Side-chain replacements in an antibody Fv directed at a helix-turn-helix regulator

A tyrosine projects from a loop of the target, a helix-turn-helix transcriptional regulator from Bacillota, just ahead of a helix bearing isoleucine, leucine and valine. The binder is an antibody Fv modelled against this surface. No design here has been made or assayed; structures and binding effects alike are predictions.

Target sequence: MNIAATIIEIRKQRKMTQEDFAKLFHVTRQTVSNWENEKSYPDIKTLVEISDEFDISLDNPADH

Starting design: VH: EVQLLESGGGLVQPGGSLRLSCAASGFTIDDYSMSWVRQAPGKGLEWVSAILSFKDRTYYADSVKGRFTISRDNSKNTLYLQMNSLRAEDTAVYYCARWGPNDGYYFDLWGRGTLVTVSS VL: QSVLTQPPSVSAAPGQKVTISCSGSSSNIILNGLSWYQQLPGTAPKLLIYDANKRASGIPDRFSGSKSGTSATLGITGLQTGDEADYYCGTFDFSKFAFVFGGGTKLTVL

Predicted starting complex, target first:
Amino acid sequence: MNIAATIIEIRKQRKMTQEDFAKLFHVTRQTVSNWENEKSYPDIKTLVEISDEFDISLDNPADH
Amino acid sequence: EVQLLESGGGLVQPGGSLRLSCAASGFTIDDYSMSWVRQAPGKGLEWVSAILSFKDRTYYADSVKGRFTISRDNSKNTLYLQMNSLRAEDTAVYYCARWGPNDGYYFDLWGRGTLVTVSS
Amino acid sequence: QSVLTQPPSVSAAPGQKVTISCSGSSSNIILNGLSWYQQLPGTAPKLLIYDANKRASGIPDRFSGSKSGTSATLGITGLQTGDEADYYCGTFDFSKFAFVFGGGTKLTVL
């Protein structure tokens, strides 16, 4: 599962808007939208922070 | 001048160990994510390992997991690769590579490489 | 066994243009983060292009990058004999949290 699909799944499971997700990681809603539409991707610090916040493995998001 | 300089390559028997060093100059190594990339003779580039600027998280290619360990000593401005249980297929030139600014997903600075030969 | 596919070789005459393709799977390849590297004979790789289309510092504008769908392309115009090298694309594979390179393309300038 790529990072875009992972972000969408997290948001839907946690009932978060793109804006809610964006505030949590100190980015704009448009930035999260761009991630989900594969127009850009998070920097490595943000990827680690997402993993830490939602307790998921970035090596293989399905391996908890 | 901004440089990376690898050392510690050489001839080693299968099952042996070797530690590679990469001395950084002209920049502070812990401000960047860093990688080792290898190239077997006559072959393409293969990413080996990374250590991130954020929390020093480490990652490895499947081919080396459990055998290789990436680390750095910020007081010496030096990156290391500890290679254990070496195999013939580990024979390669090993490059130290710096990730782009702000952890950009590319390698903007490369060392000259150091040759590791694993042979009986 | 690269997840990025490049042609093994390309050739063109001095002064001509050549393109080198790099194709990946749409589900696991970050198309906005693809980079290109030049490796001259006997030397370390050098970054040419990052983020698919941005030239690294000091790289002349006859080198260009683009992407479309699941493919990226390196373009080289005004070919010189000094451009004869191996060229690699690379990208971060988030599904494995690993960087991957294409198999490389040997450019011969005839």

HC and LC denote the binder's heavy and light chains, each numbered sequentially rather than by an antibody convention. At the start, LC loop residues surround target Y41, while the HC loops and CDR-L3 cover the target helix from I44 to D52. Each trial is compared with the parent, the best design up to that point.

Trial 1. The LC G33M variant is predicted to keep the affinity of the parent. The CDR-L1 glycine only grazes target Y41. Methionine packs against the ring, but the hydrogen bond from LC D51 to that tyrosine disappears. The gain and loss may cancel, and the parent stays.

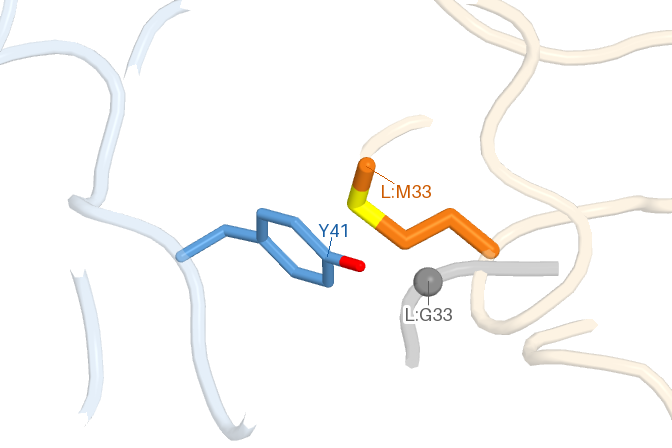
LC G33M beside target Y41, with the old side chain in gray, the new one in orange and the target in blue. Throughout, dashed lines are the polar contacts of just the one model drawn; the discussion ignores those that don't recur across predictions.

Trial 2. For HC W99G, the prediction points to a loss of affinity. The CDR-H3 tryptophan rests on target I44, whereas the glycine variant has no reliably modelled pose. Removing the indole probably takes away both hydrophobic cover and support for the loop. Tryptophan is retained.

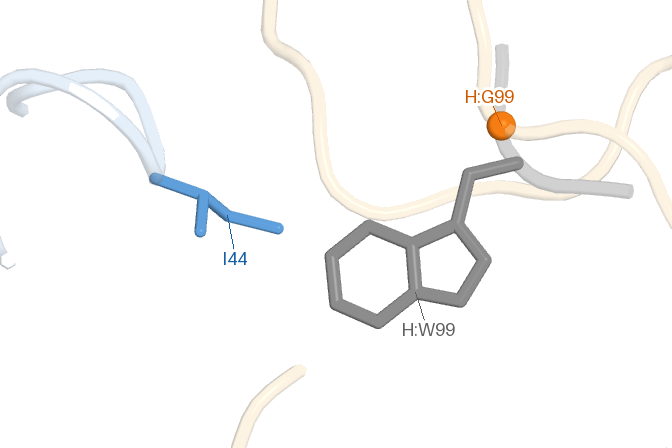
HC W99G near target I44.

Trial 3. After LC G33A, the binder is expected to bind far more tightly. Alanine turns a glancing contact with target Y41 into packing and, unlike methionine, preserves the LC D51 hydrogen bond. Elsewhere, HC Y105 gains a hydrogen bond to the target D43 backbone and LC F92 settles onto target I44 and L47, although HC R57 leaves target V48 and LC F94 leaves target L47. A methyl group seems to fill the space without crowding it, and may also stiffen the loop. This variant becomes the parent.

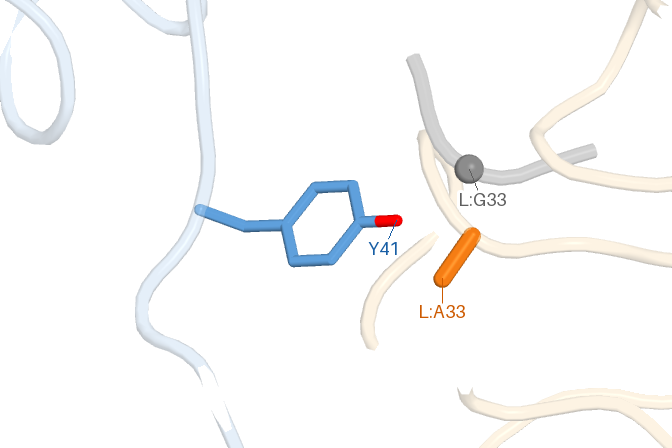
LC G33A beside target Y41.

Trial 4. The LC N32L variant should, by computation, show stronger binding than the parent. The CDR-L1 asparagine packs on target Y41 and hydrogen bonds to the target E38 backbone. Leucine gives up that bond but lies against target E38, S40 and Y41. Broader packing apparently outweighs a polar contact that water could also supply. The replacement is carried forward.

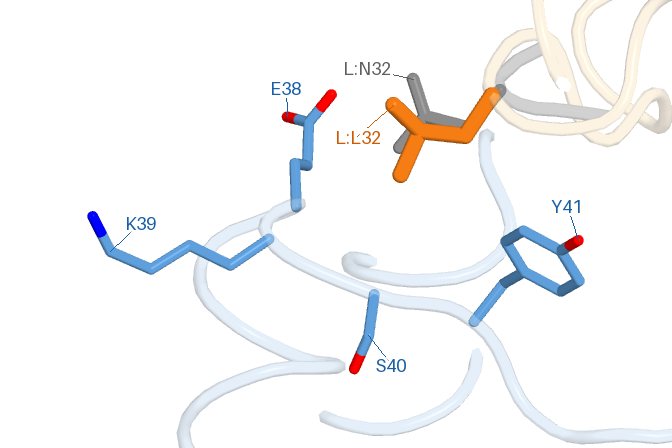
LC N32L with target E38, K39, S40 and Y41.

Trial 5. Modelled, LC F94L looks like a large step down in binding. In the current parent, this CDR-L3 phenylalanine lies against target N2, I3 and T6, near the amino terminus. Leucine touches target L47 instead, while LC F92 loses target L47 and LC F97 loses target S51. Hydrophobicity alone does not seem to substitute for the ring, and phenylalanine stays.

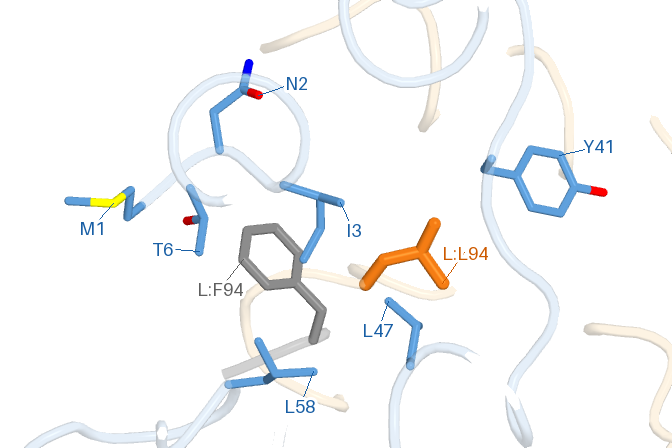
LC F94L with target residues including N2, I3, T6 and L47.

Trial 6. With HC Y105M and LC S27A/F94T/S95Y in place, predicted binding is far weaker than for the parent. Methionine in CDR-H3 still packs on target Y41, D43 and I44, but lacks the tyrosine's contact with target L47 and its hydrogen bonds to the target backbone from P42 to I44. LC A27 loses the serine's hydrogen bonds to target M1 and N2, LC T94 retains only target I3, and LC F97 leaves target S51. LC Y95 adds a backbone hydrogen bond with target D59 and packing on target P61. No single replacement can be blamed, and the set is discarded.

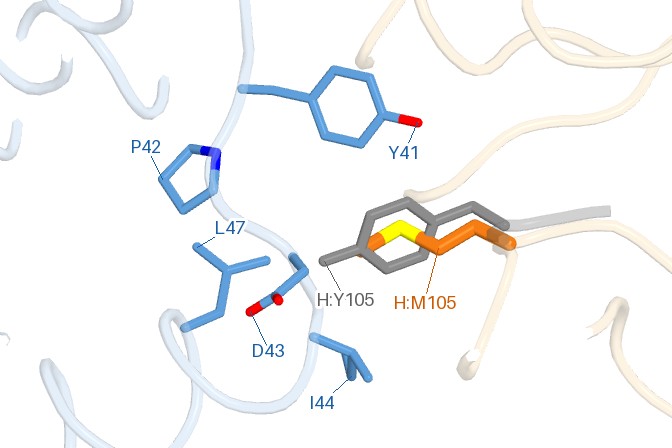
HC Y105M with target Y41, P42, D43, I44 and L47.

Trial 7. The LC F92Y variant is expected to match the parent in affinity. Either ring at this CDR-L3 position packs on target I44 and L47, and LC F94 regains target L47 in the variant. The added hydroxyl appears tolerated but finds no evident partner. The parent is unchanged.

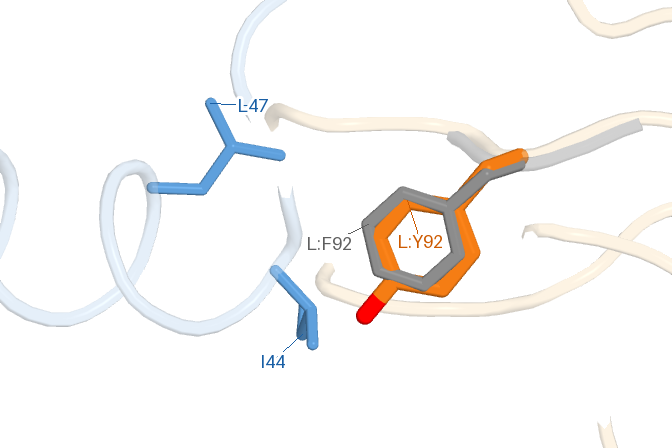
LC F92Y beside target I44 and L47.

Trial 8. Modelling of LC F94A signals a drop in affinity. Alanine keeps target I3 but not N2 or T6, and renewed packing of HC R57 on target V48 does not appear to compensate. The contacts do not show why leucine fares worse than this smaller residue. Phenylalanine again stays.

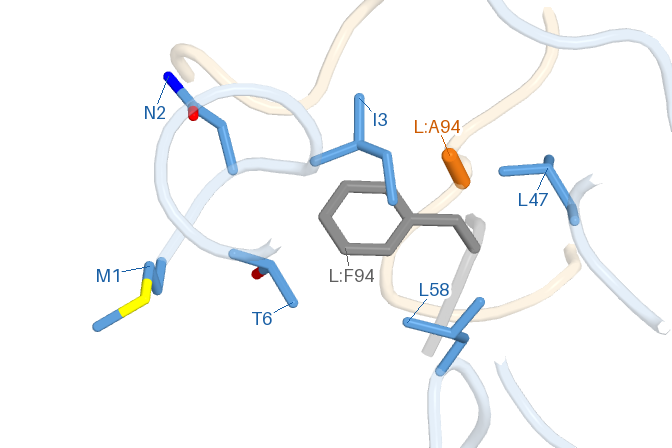
LC F94A with target residues including N2, I3 and T6.

Trial 9. After HC Y105L, the binder is predicted to bind more loosely. Leucine packs on target Y41 and I44 but loses D43, L47 and the hydrogen bonds to the target backbone; LC F97 also leaves target S51. Tyrosine, which is retained, probably suits this site because it offers both a broad ring and a polar group. Neither leucine nor methionine has that combination.

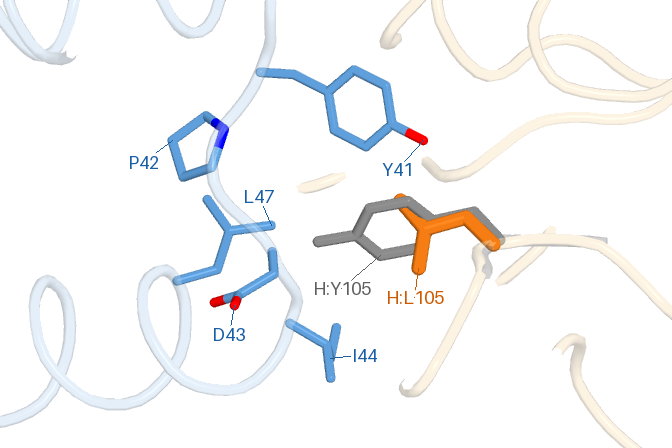
HC Y105L with target Y41, P42, D43, I44 and L47.

Trial 10. The variant carrying HC Y59F and LC S27G/D51S/F94I is computed to show weaker binding than the parent. HC position 59 only brushes target V48 with either ring. LC G27 loses the hydrogen bonds to target M1 and N2, and LC S51 lacks the aspartate's bond to target Y41. LC I94 packs on target I3 and L58 but misses N2 and T6, while LC F97 leaves target S51. These effects cannot be separated, and none of the replacements is kept.

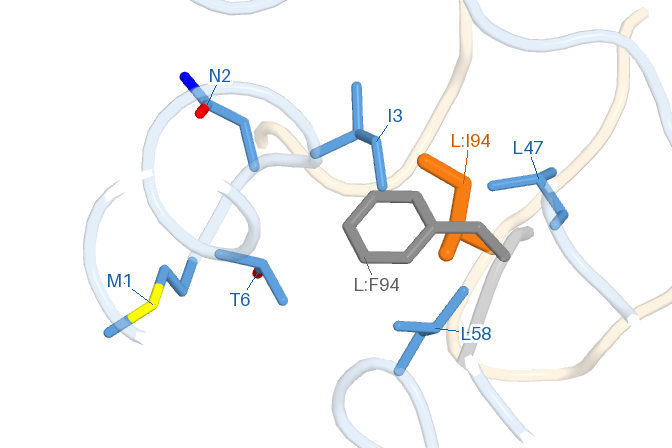
LC F94I with target residues including N2, I3, T6 and L58.

Trial 11. In the model, LC A33V looks like a setback for binding. Valine still packs on target Y41 but, like methionine, costs the LC D51 hydrogen bond. LC F94 also trades target N2 for L47, and LC F97 loses target S51. Side chains larger than a methyl group seem to disturb the fit around the tyrosine, so alanine remains.

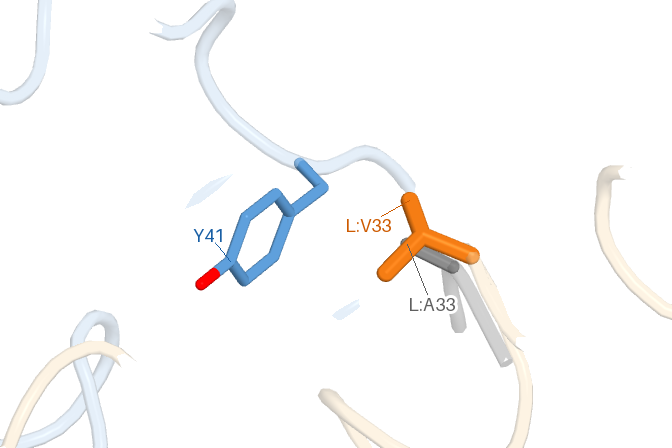
LC A33V beside target Y41.

Trial 12. With HC R57M in place, predicted binding is about the same as for the parent. The CDR-H2 arginine forms a salt bridge with target D52, which methionine exchanges for packing on target V48. The bridge may be worth little, as is common for charge pairs exposed to water. The parent stays.

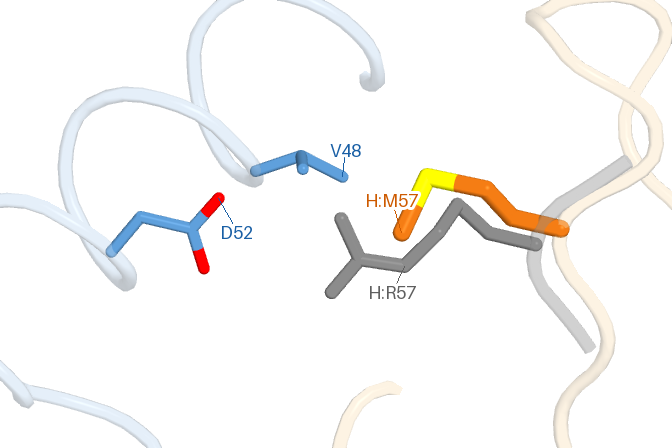
HC R57M with target V48 and D52.

Trial 13. The HC R57H variant is predicted to retain the parent's affinity. Histidine also forgoes the salt bridge and only skims target V48 and D63, while HC F54 picks up target I44. Together with the methionine result, this suggests a permissive position. Arginine is left in place.

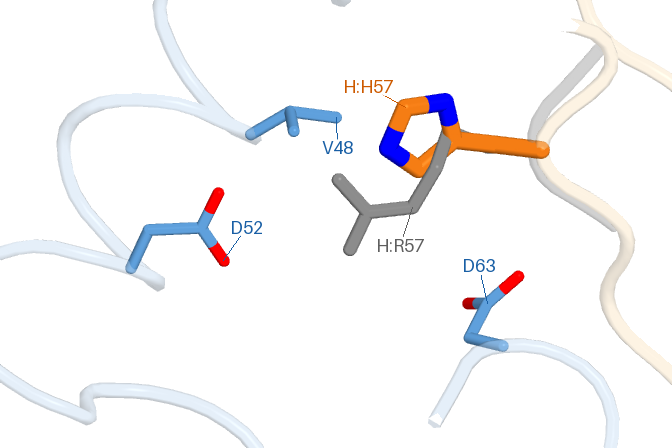
HC R57H with target V48, D52 and D63.

Trial 14. For LC F94S, the calculation indicates reduced affinity. Serine makes only faint contact with target I3 and L58. Every substitute tried here loses the packing on target N2 and T6, which suggests that the reach and flat face of phenylalanine matter. The parent is kept.

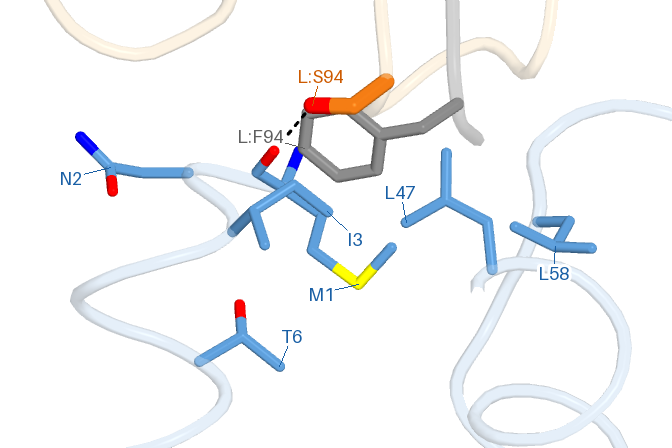
LC F94S with target residues including N2, I3, T6 and L58.

Trial 15. After LC S95M, the binder is expected to bind as before. The CDR-L3 serine hardly reaches target S57, whereas methionine packs on target S57 and L58. The extra contact brings no clear benefit, perhaps because ordering a flexible side chain has its own cost. The replacement is not carried forward.

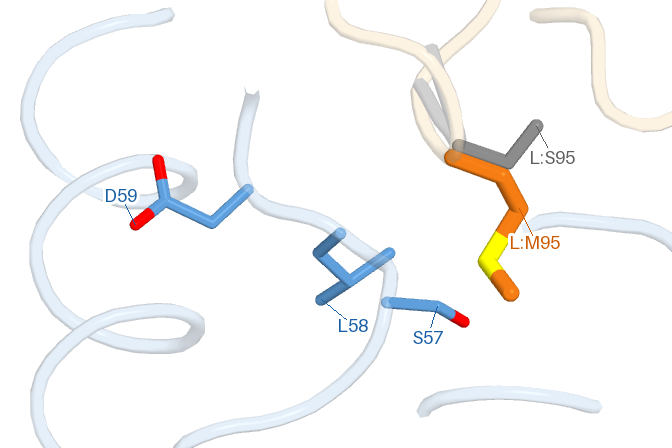
LC S95M with target S57, L58 and D59.

Trial 16. The HC F54T variant should, by prediction, show weaker binding than the parent. The CDR-H2 phenylalanine lies across target K45 and V48, while threonine only grazes K45. A lysine's methylene groups and a neighboring valine offer a nonpolar surface that threonine is probably too short to cover. Phenylalanine is retained.

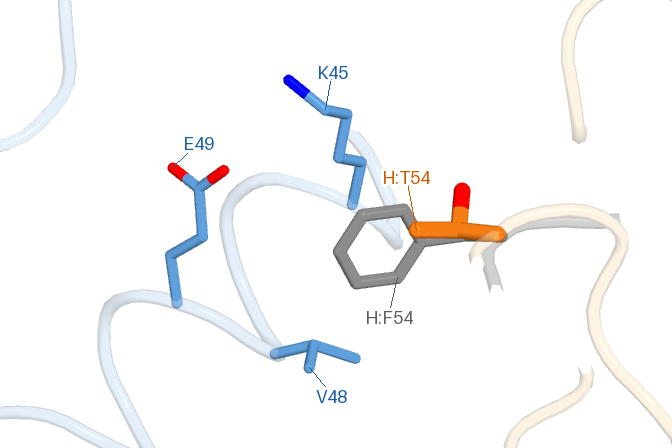
HC F54T with target K45, V48 and E49.

Trial 17. Modelled together, HC S33N/S53T/D103N and LC S95I look like a step up in binding. HC N103, in CDR-H3, keeps the aspartate's packing on target I44, adds target D43 and forms a backbone-to-backbone hydrogen bond with I44. Removing a negative charge beside target D43 may help. HC N33 just reaches target I44, HC position 53 still makes no stable contact, and LC I95 skims the target from I56 to D59. HC F54 also gains target E49, and LC F94 gains target L47. No replacement can be credited alone, and the whole set enters the new parent.

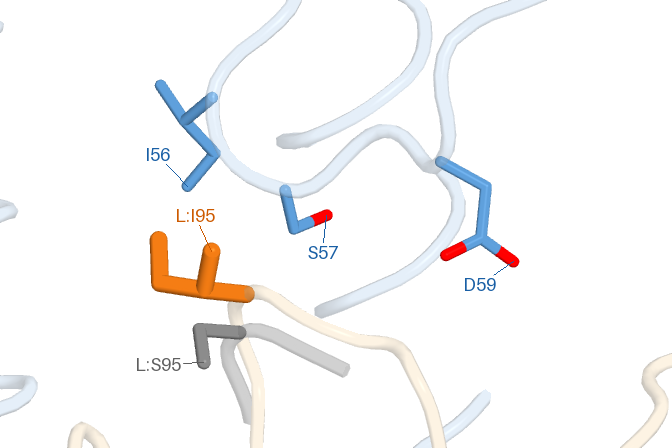
LC S95I with target I56, S57 and D59.

Trial 18. With LC L32V in place, computed binding is weaker than for the parent. Valine keeps target Y41 but loses E38 and S40, and new packing of LC D51 on target Y41 does not appear to make up for it. As with asparagine, the narrower packing suggests that leucine's nonpolar reach along the loop is what counts. Leucine stays.

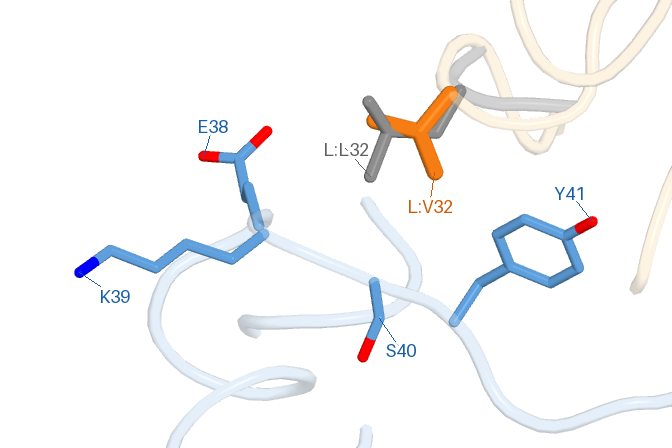
LC L32V with target E38, K39, S40 and Y41.

The best design overall comes from trial 17 and carries HC S33N/S53T/D103N and LC N32L/G33A/S95I. Its interface is modelled with confidence, and it is predicted to bind far better than the starting design.

Final design: VH: EVQLLESGGGLVQPGGSLRLSCAASGFTIDDYNMSWVRQAPGKGLEWVSAILTFKDRTYYADSVKGRFTISRDNSKNTLYLQMNSLRAEDTAVYYCARWGPNNGYYFDLWGRGTLVTVSS VL: QSVLTQPPSVSAAPGQKVTISCSGSSSNIILLALSWYQQLPGTAPKLLIYDANKRASGIPDRFSGSKSGTSATLGITGLQTGDEADYYCGTFDFIKFAFVFGGGTKLTVL

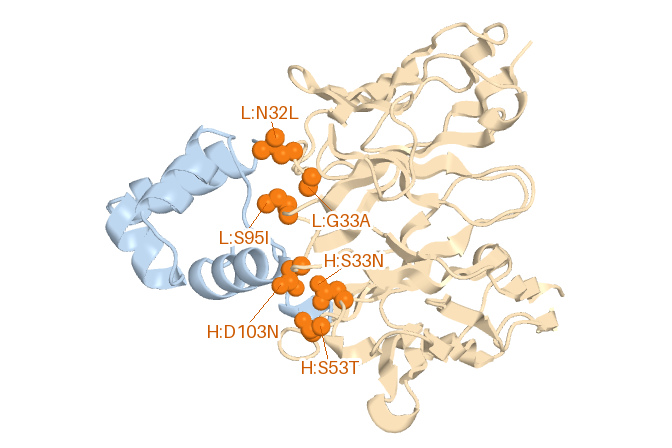
The final complex, with the target in pale blue, the binder in pale orange and side chains that differ from the start as orange spheres.

For this target, the predictions favor a close fit around the Y41 loop: alanine at LC 33 against the ring, leucine at LC 32 along the loop, and an intact hydrogen bond from LC D51. They favor aromatic cover for the adjoining helix, with HC Y105 also bonding to the target backbone from P42 to I44, HC W99 retained in CDR-H3 and HC F54 over target K45 and V48. LC F92 and F97 pack on target I44 and L47, and LC F94 reaches the target's amino terminus. Neutral asparagine at HC 103 may suit the neighborhood of target D43, although it appears only in combination.

The models tolerate variation at HC 57, tyrosine at LC 92 and methionine at LC 95. HC D62 remains near the like-charged target D59, a possible liability that no trial examines. The predictions argue against side chains larger than alanine at LC 33, shortening the leucine at LC 32, and giving up the aromatic rings at HC 54, HC 99, HC 105 or LC 94.